# Shaping a nanobody against a YdhG-like protein

The target was a YdhG-like domain-containing protein from Geodermatophilaceae.

Target sequence: MPTDPEADDLLSEHPEAVAATAQRLRTVLLEAHPQLEERVRRGWHSINYRDPVAGFVCAIFPTADRVQLVFEHGARLPDPEGRLSGTGKQVRTLDLTTPEEVDAAVVATFLDHAVELGAALRSR

Starting nanobody, numbered sequentially along the chain: QLQLVESGGGLVQAGGSLRLSCTASGSANLMGWFRQGPGKEREFVAYIMLWDGTTYYADSVKGRFTISRDNAKNTLYLQMNSLKSEDTAVYYCAADIFGRDWYDVWGKGTRVTVSS

Predicted structure:
Amino acid sequence: MPTDPEADDLLSEHPEAVAATAQRLRTVLLEAHPQLEERVRRGWHSINYRDPVAGFVCAIFPTADRVQLVFEHGARLPDPEGRLSGTGKQVRTLDLTTPEEVDAAVVATFLDHAVELGAALRSR
Amino acid sequence: QLQLVESGGGLVQAGGSLRLSCTASGSANLMGWFRQGPGKEREFVAYIMLWDGTTYYADSVKGRFTISRDNAKNTLYLQMNSLKSEDTAVYYCAADIFGRDWYDVWGKGTRVTVSS
């Protein structure tokens, strides 16, 4: 499983709660989809995830006071409970402030759909 | 093809202000400013998340610089206040498009010189 060793260094630059939330999220993502390739984008302060078939799937953006799990085409993901934030055409986020807010089943379900969507978009 | 064109650089006295602009020819998910000072490596200055307007700043510019976006004009701004000689650099507009094979789009840069 290709994890990026720079992720701990990047997260250490953020407040403890933000770092812990992002670390929990990394674990959940990779346990649900161990095929994902993790890469740190130091310039953009993000941790990006790609699938071999779907391409870009999601990214973790730690900020000053929260973590965003970003889905580029999140507007197309099933979200019957309205858990995703965003009002634009495509991008949606799951906004998290503590590790306890990270619901593994919810995250895995969005991730399943994001991988399926990405694979469908790239096959065309 | 996304293209980025910076403007607004120039010579300014320490303590002064300058506003940089960057016009984008298309859509991106993130936009930001980077800079390269004489003999230095390119460094992060600030970014803005185009999906919700969240901003993030390098410690060296926090409180002095403000990044913003005019969506109608597809233009990114960097308001630079309380300029210091250390801010002398070529400033580059950059954009990230998540699905583009881990690479960024860069402008040609605009030069800022802060004199004492």
């Amino acid at each position: 499983m290709p994890t990026d060793p720079e992720a701990d260094d990047l997260l250490s630059e953020h407040p403890e709660a933000v770092a812990a939330t992002a670390q929990r999220l990394r674990t959940v993502l990779l346990e649900a989809h161990p095929q994902l390739e993790e890469r740190v984008r130091r310039g953009w302060h993000s941790i990006n995830y790609r699938d071999p078939v779907a391409g870009f799937v999601c990214a973790i953006f730690p900020t000053a006071d929260r973590v965003q799990l970003v889905f580029e085409h999140g507007a197309r993901l099933p979200d019957p409970e309205g858990r995703l934030s965003g009002t634009g055409k495509q991008v949606r986020t799951l906004d998290l402030t503590t590790p306890e807010e990270v619901d593994a089943a919810v995250v895995a379900t969005f991730l399943d759909h994001a991988v399926e969507l990405g694979a469908a978009l790239r096959s065309r | 093809q996304l293209q980025l064109v910076e403007s607004g650089g120039g010579l300014v006295q320490a303590g002064g202000s300058l506003r940089l602009s960057c016009t984008a020819s298309g859509s991106a998910n993130l936009m930001g400013w980077f800079r390269q000072g004489p003999g230095k490596e390119r460094e992060f200055v600030a970014y803005i998340m185009l999906w919700d307007g969240t901003t993030y700043y390098a410690d060296s510019v926090k409180g002095r610089f403000t990044i913003s976006r005019d969506n109608a004009k597809n233009t990114l701004y960097l308001q630079m206040n309380s300029l210091k000689s250390e801010d002398t650099a070529v400033y580059y507009c950059a954009a990230d498009i998540f699905g583009r094979d881990w690479y960024d789009v860069w402008g040609k840069g605009t030069r800022v010189t802060v004199s004492s």

Every structure and every effect on binding here was computed rather than measured, reflecting how a structure prediction model judged the interface.

## The binder's long loop and Trp51

The first trial changed the binder's glycine 99 to serine and tryptophan 102 to glutamate. Gly99 had only grazed the target's Arg50, Phe56 and Glu72, while Trp102 lay against its Arg39, Asn48 and Arg50. Predicted affinity was higher, and this design became the parent, the base for further substitutions. Ser99 made a backbone hydrogen bond with target Glu72, and Glu102 formed a salt bridge with target Arg50. An acid plausibly suits that arginine-rich patch better than a bulky indole, but either substitution could have supplied the gain.

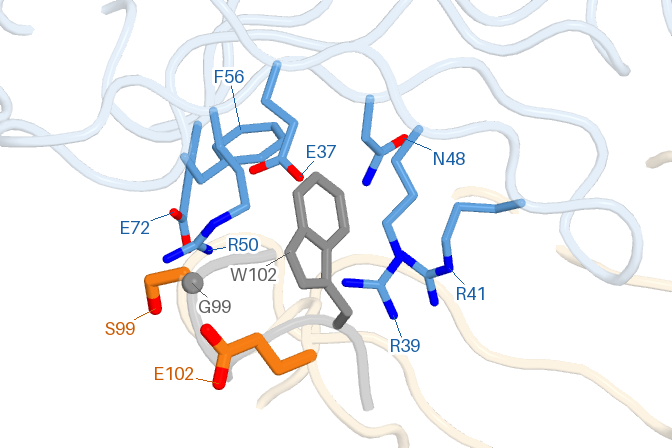
Glycine 99 to serine and tryptophan 102 to glutamate, with old side chains in gray, new ones in orange, and target residues including Arg39, Arg50 and Glu72 in blue. Throughout, dashed lines are the polar contacts of just the one model drawn; the text goes by what most predictions agree on, which may be fewer bonds.

Next came tryptophan 51 to isoleucine with serine 99 to asparagine. Trp51 had covered the target's Phe61, Val70, Val91 and Thr93 and hydrogen-bonded to its Gln68, and Ser99 held the bond to its Glu72. The pair was inferior by the score and was dropped. Ile51 reached only Val91 of that patch, and Asn99 lost the hydrogen bond. Removing the broad ring was the likelier cause, though it was not tested alone.

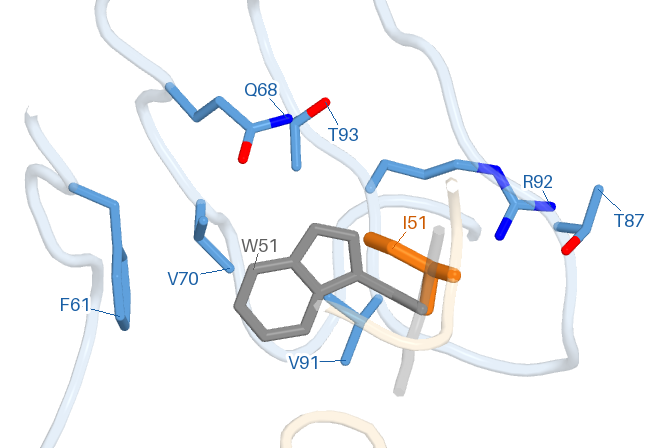
Tryptophan 51 to isoleucine, beside target Phe61, Gln68, Val70, Val91 and Thr93.

## Around the target's Trp44 and Arg50

The binder's Tyr47 rested on target Trp44, and the third trial changed tyrosine 47 to leucine. Predicted affinity hardly moved, so the parent stayed. Leucine still met Trp44, suggesting that this contact did not need a ring. Elsewhere, binder Tyr56 let go of target His14.

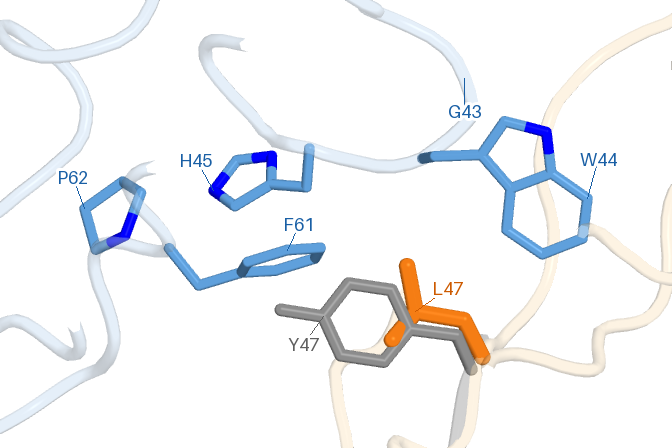
Tyrosine 47 to leucine, near target Trp44, His45 and Phe61.

Changing glutamate 102 to tyrosine replaced the binder's acid that paired with target Arg50. The variant was level with the parent by the score and was not kept. Tyr102 leaned against Arg50, so a ring could apparently stand in for the salt bridge.

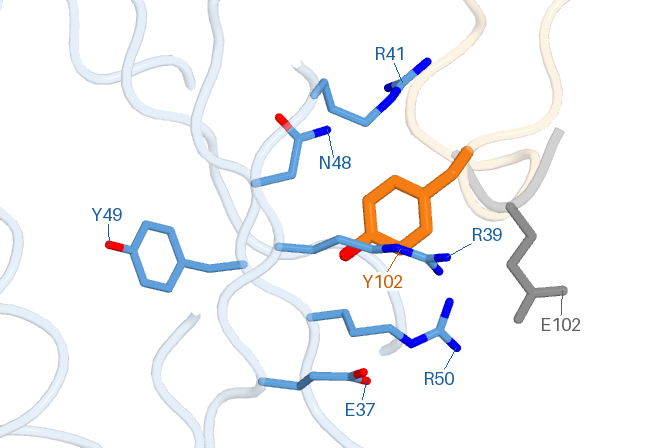
Glutamate 102 to tyrosine, with target Arg39, Arg41, Asn48 and Arg50.

## Between the target's Trp44 and Phe61

The fifth trial combined glycine 32 to tryptophan with phenylalanine 98 to leucine. Gly32 had scarcely reached target Trp44, while Phe98 sat against the target's Phe56, Phe61, Val70 and Glu72. Predicted affinity was far lower, and the parent was retained. Trp32 pressed on Trp44, and Leu98 kept all of the old partners except Val70. However, binder Leu30 and Tyr47 came off Trp44, and binder Trp51 lost its bond to target Gln68. New bulk at position 32 may have displaced its neighbours, although this trial alone could not assign the loss.

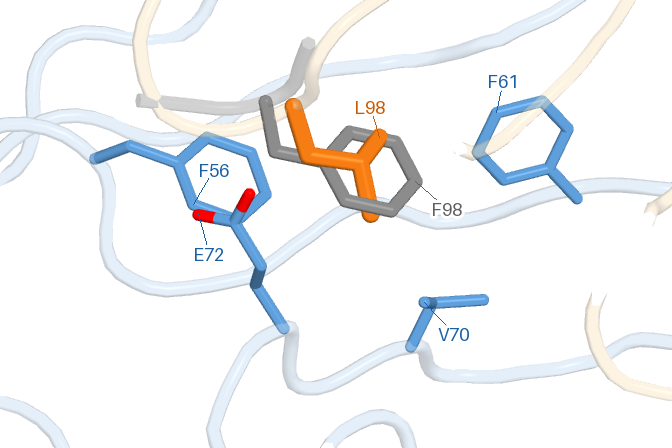
Phenylalanine 98 to leucine, among target Phe56, Phe61, Val70 and Glu72.

Binder Leu30 spanned the target's Trp44 and Phe61. Changing leucine 30 to serine lowered predicted affinity, and the leucine stayed. Ser30 touched Trp44 but no longer reached Phe61, and new contacts from binder Tyr47 to target Trp44 and His45 did not make up the difference. A small polar side chain probably left the space between the two rings poorly filled.

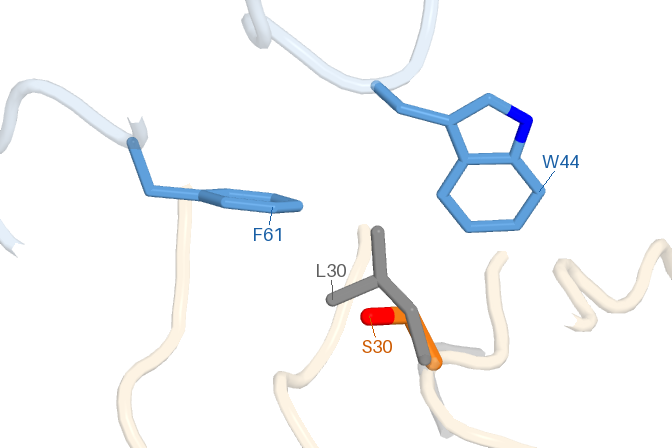
Leucine 30 to serine, beside target Trp44 and Phe61.

Leucine 30 to phenylalanine was then paired with aspartate 52 to tyrosine. Leu30 bridged those same rings, while Asp52 had a salt bridge to target Arg66 and a hydrogen bond to target Gln68. This design was far inferior by the score and was discarded. The prediction could not place the binder reliably, so there were no trustworthy contacts to explain the drop.

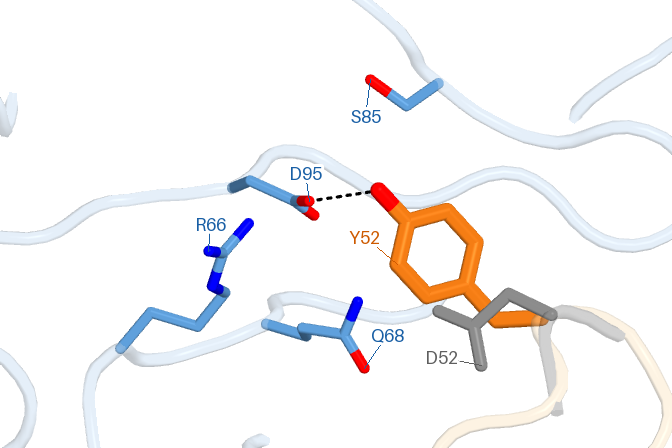
Aspartate 52 to tyrosine, with target Arg66, Gln68 and Asp95.

The eighth trial made leucine 30 to phenylalanine alone, again at the contact with target Trp44 and Phe61. Predicted affinity fell far below the parent's, and the substitution was rejected. Phe30 touched both rings, but binder Trp51 lost its hydrogen bond to target Gln68, perhaps because the larger side chain shifted the fit. Since Phe30 was enough to cause a large loss, the effect of Tyr52 in the previous trial remained unknown.

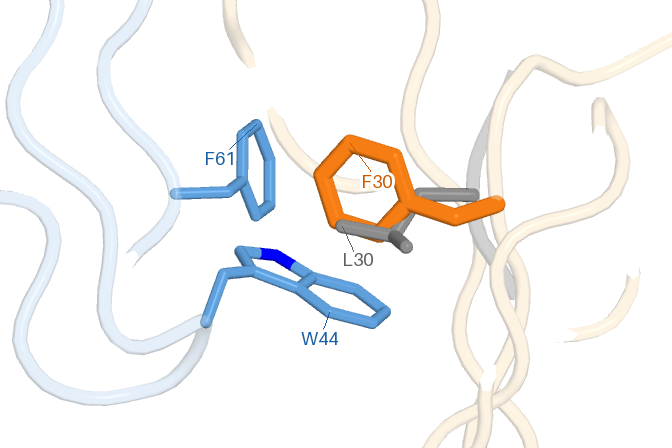
Leucine 30 to phenylalanine, beside target Trp44 and Phe61.

## Beside the target's Glu72

Serine 99 to arginine put a long, positive side chain where the binder had a backbone hydrogen bond with target Glu72. Predicted affinity was essentially unchanged, and serine remained. Arg99 only brushed the target's Phe56 and Glu72 and formed no salt bridge. Opposite charges need not pair just because they are near each other.

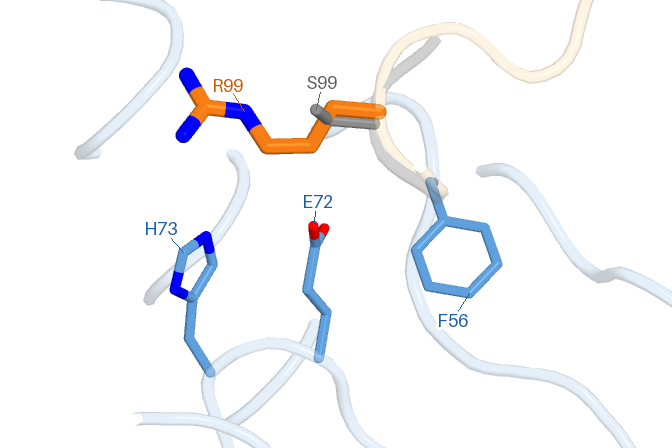
Serine 99 to arginine, near target Phe56, Glu72 and His73.

## The target's Trp44 and nearby arginines

The tenth trial changed leucine 30 to glycine and glycine 32 to leucine. Leu30 had lain on target Trp44 and Phe61, with Gly32 just within reach of Trp44. The swap gave a much lower predicted affinity and was set aside. Leu32 met Trp44, but Gly30 made almost no contact. Binder Phe34 and Asp104 also stopped packing against Trp44, and Asp104 lost its salt bridge to target Arg41. Moving the leucine seems to have emptied one space and crowded another.

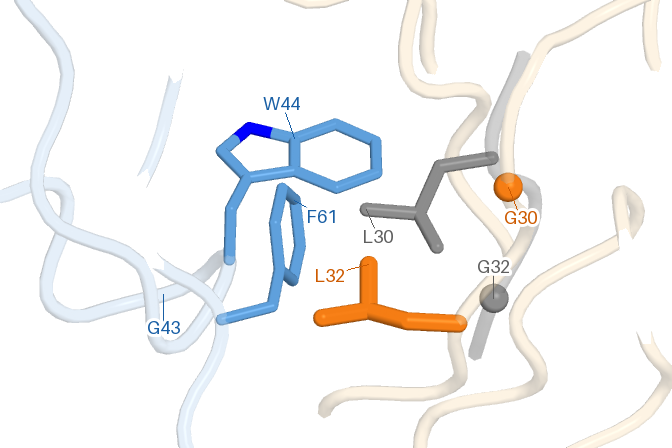
Leucine 30 to glycine and glycine 32 to leucine, with target Gly43, Trp44 and Phe61.

Glycine 32 to methionine came next, together with aspartate 96 to tryptophan. Gly32 skimmed target Trp44, whereas Asp96 rested against it and formed a salt bridge with target Arg41. By the score the result was far inferior, and neither was kept. Met32 touched the target's Gly43 and Trp44, and Trp96 its Trp44, Asn48 and Phe61. The salt bridge was gone, as were binder Phe34's contact with Trp44 and binder Trp51's bond to target Gln68. Crowding, the lost charge or both could have been responsible.

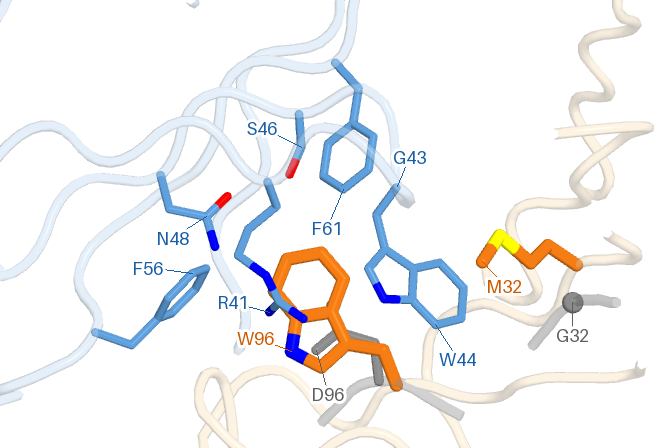
Glycine 32 to methionine and aspartate 96 to tryptophan, around target Arg41, Trp44, Asn48 and Phe61.

Binder Asp101 formed a salt bridge with target Arg50. The substitution of aspartate 101 to threonine left predicted affinity about where it was, and the parent stood. Thr101 had no lasting contact with the target, which suggests that this salt bridge was dispensable, perhaps because binder Glu102 also paired with Arg50.

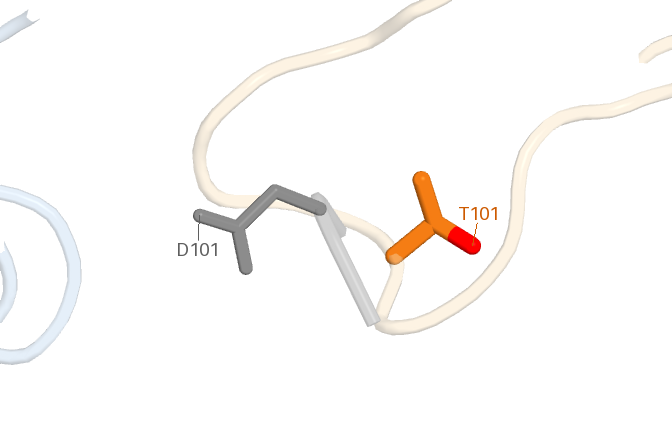
Aspartate 101 to threonine, with the old binder laid onto the new pose and no target residue close enough to draw.

## The target's Phe56 and Phe61

The thirteenth trial made phenylalanine 98 to leucine by itself, replacing the ring that met target Phe56, Phe61, Val70 and Glu72. Predicted affinity was higher, and this became the new parent. Leu98 kept those contacts apart from Val70. Binder Asp101 gained a hydrogen bond to target Asn48 and binder Tyr56 reached target Thr63, while binder Asp104 lost its salt bridge to target Arg41. A smaller hydrophobic side chain may have let the loop settle more comfortably. The result also pointed to Trp32 as the source of the fifth trial's loss.

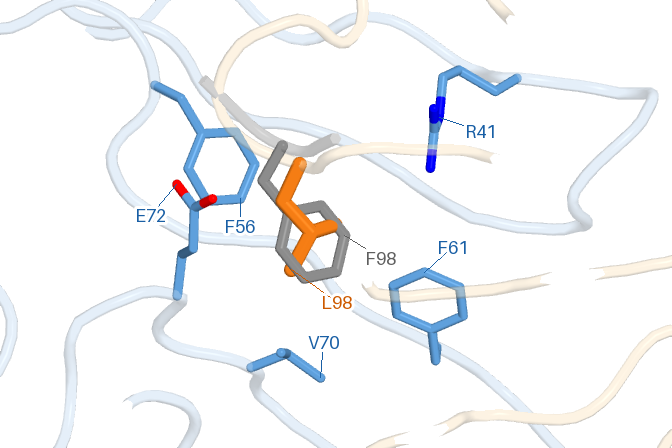
Phenylalanine 98 to leucine, with target Arg41, Phe56, Phe61, Val70 and Glu72.

Methionine 31 to phenylalanine was then combined with leucine 98 to histidine. Met31 had only a glancing contact with target Trp44, while Leu98 lay on the target's Phe56, Phe61 and Glu72. Predicted affinity dropped steeply, so the parent was unchanged. Phe31 remained marginal, and His98 left both target rings. The binder's Ser99, Asp101 and Glu102 each lost a polar contact too. Histidine was probably too polar for this patch, though Phe31 may have contributed.

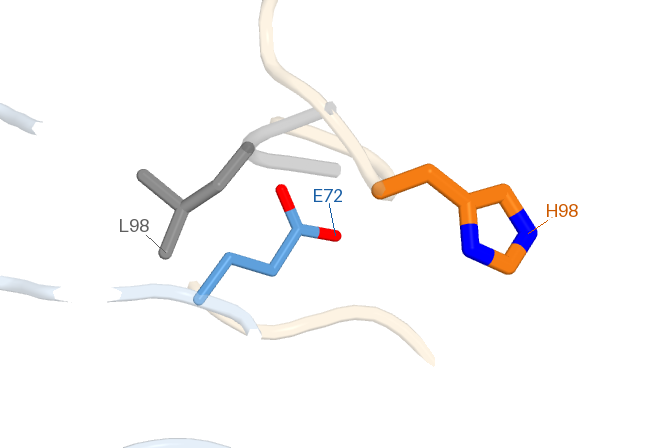
Leucine 98 to histidine near target Glu72, with the old binder laid onto the new pose.

## The target's His14 and His45

The fifteenth trial changed tyrosine 47 to phenylalanine and tyrosine 56 to leucine. Tyr47 had touched target Trp44, and Tyr56 the target's His14, His45 and Thr63, with a hydrogen bond to His14. The design was comparable to the parent by the score and was not adopted. Phe47 met Trp44 and His45, Leu56 kept only His45, and binder Asp104 regained its salt bridge to target Arg41. Neither hydroxyl appeared essential, although gains and losses may have cancelled.

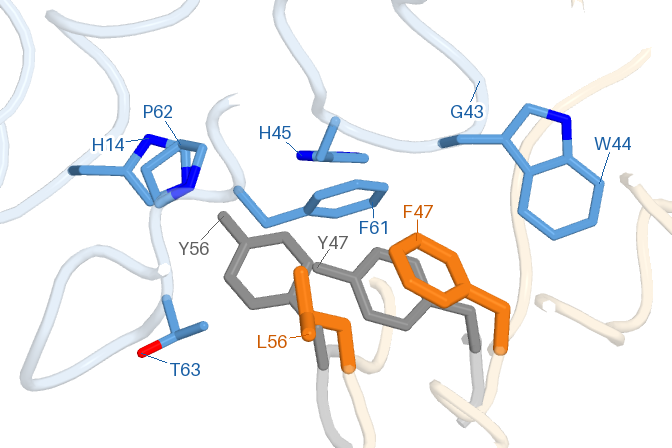
Tyrosine 47 to phenylalanine and tyrosine 56 to leucine, near target His14, Trp44, His45 and Thr63.

## Around the target's Glu72 and Val91

Asparagine 29 to aspartate was tried with serine 99 to glycine. Asn29 sat at the fringe of target Glu72 and Val91, and Ser99 now hydrogen-bonded to Glu72 through both backbone and side chain. There was no real change in predicted affinity, and neither substitution was carried forward. Gly99 preserved the backbone bond, suggesting that the serine hydroxyl added little, while Asp29 brought its negative charge close to that of Glu72.

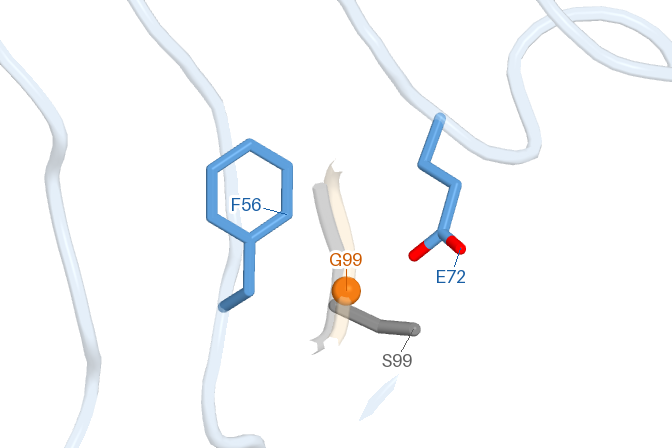
Serine 99 to glycine, beside target Phe56 and Glu72.

Asparagine 29 to aspartate was also paired with methionine 49 to alanine. Asn29 lightly touched target Glu72 and Val91, and Met49 rested on target Phe61. This design was superior by the score, and both substitutions were kept. Asp29 lay against Glu72, and Ala49 had no stable target contact. Binder Tyr47 now reached Phe61, and binder Leu98 gained a backbone hydrogen bond with Glu72. Trimming the methionine may have made room for Tyr47, but Ala49 was never tested alone. The contacts explain the gain only partly, since like charges approached at two places: Asp29 with Glu72, and binder Asp52 with target Asp95.

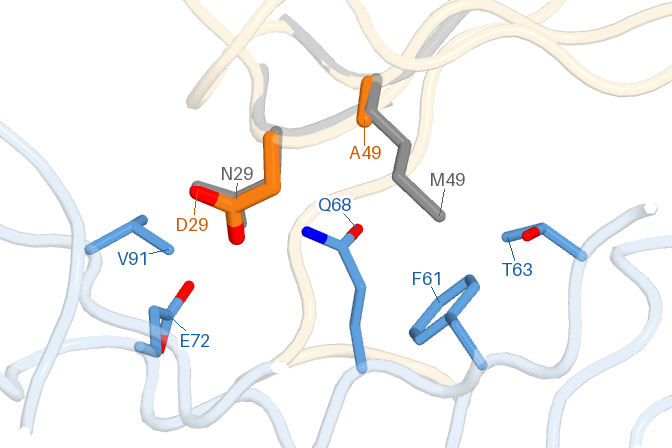
Asparagine 29 to aspartate and methionine 49 to alanine, with target Phe61, Gln68, Glu72 and Val91.

## The whole interface

That design was the best overall, with a confidently modelled interface and a far higher predicted affinity than the starting nanobody. It carried Asp29, Ala49, Leu98, Ser99 and Glu102.

Final sequence: QLQLVESGGGLVQAGGSLRLSCTASGSADLMGWFRQGPGKEREFVAYIALWDGTTYYADSVKGRFTISRDNAKNTLYLQMNSLKSEDTAVYYCAADILSRDEYDVWGKGTRVTVSS

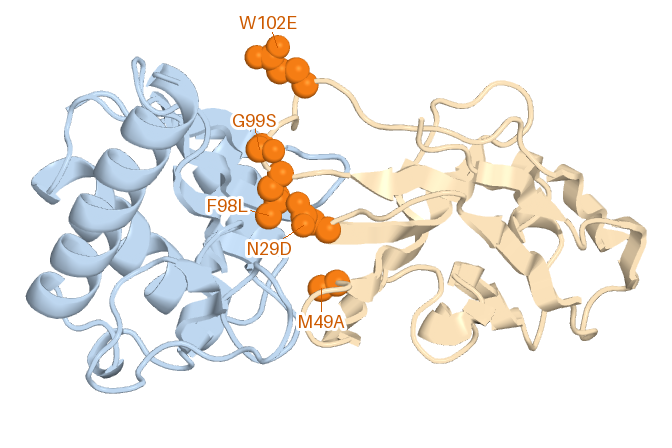
The final complex, with the target in pale blue, the binder in pale orange and side chains that differ from the start as orange spheres.

The predictions favor a binder that fits closely around the target's Trp44 and Phe61. On the binder, that means medium-sized hydrophobic side chains at 30 and 98, where leucine was the best tried, and probably a broad tryptophan at 51 and room left by glycine at 32. The binder's acids at 52 and 96, paired with target Arg66 and Arg41, look worth keeping, although neither was changed alone. Binder Phe34, Ala94 and Asp104 also lined Trp44 but were never varied.

The predictions were more tolerant at binder positions 47, 56, 99, 101 and 102, where individual hydrogen bonds or salt bridges could go, or side chains could be exchanged, at little cost. A small residue at 49 was accommodated as well. They disfavor serine or phenylalanine at 30, and designs with added bulk at 32, a smaller side chain at 51 or a polar ring at 98. Above all, they favor leaving the target's Trp44 uncrowded, since every design that pushed a larger side chain against it had much lower predicted affinity.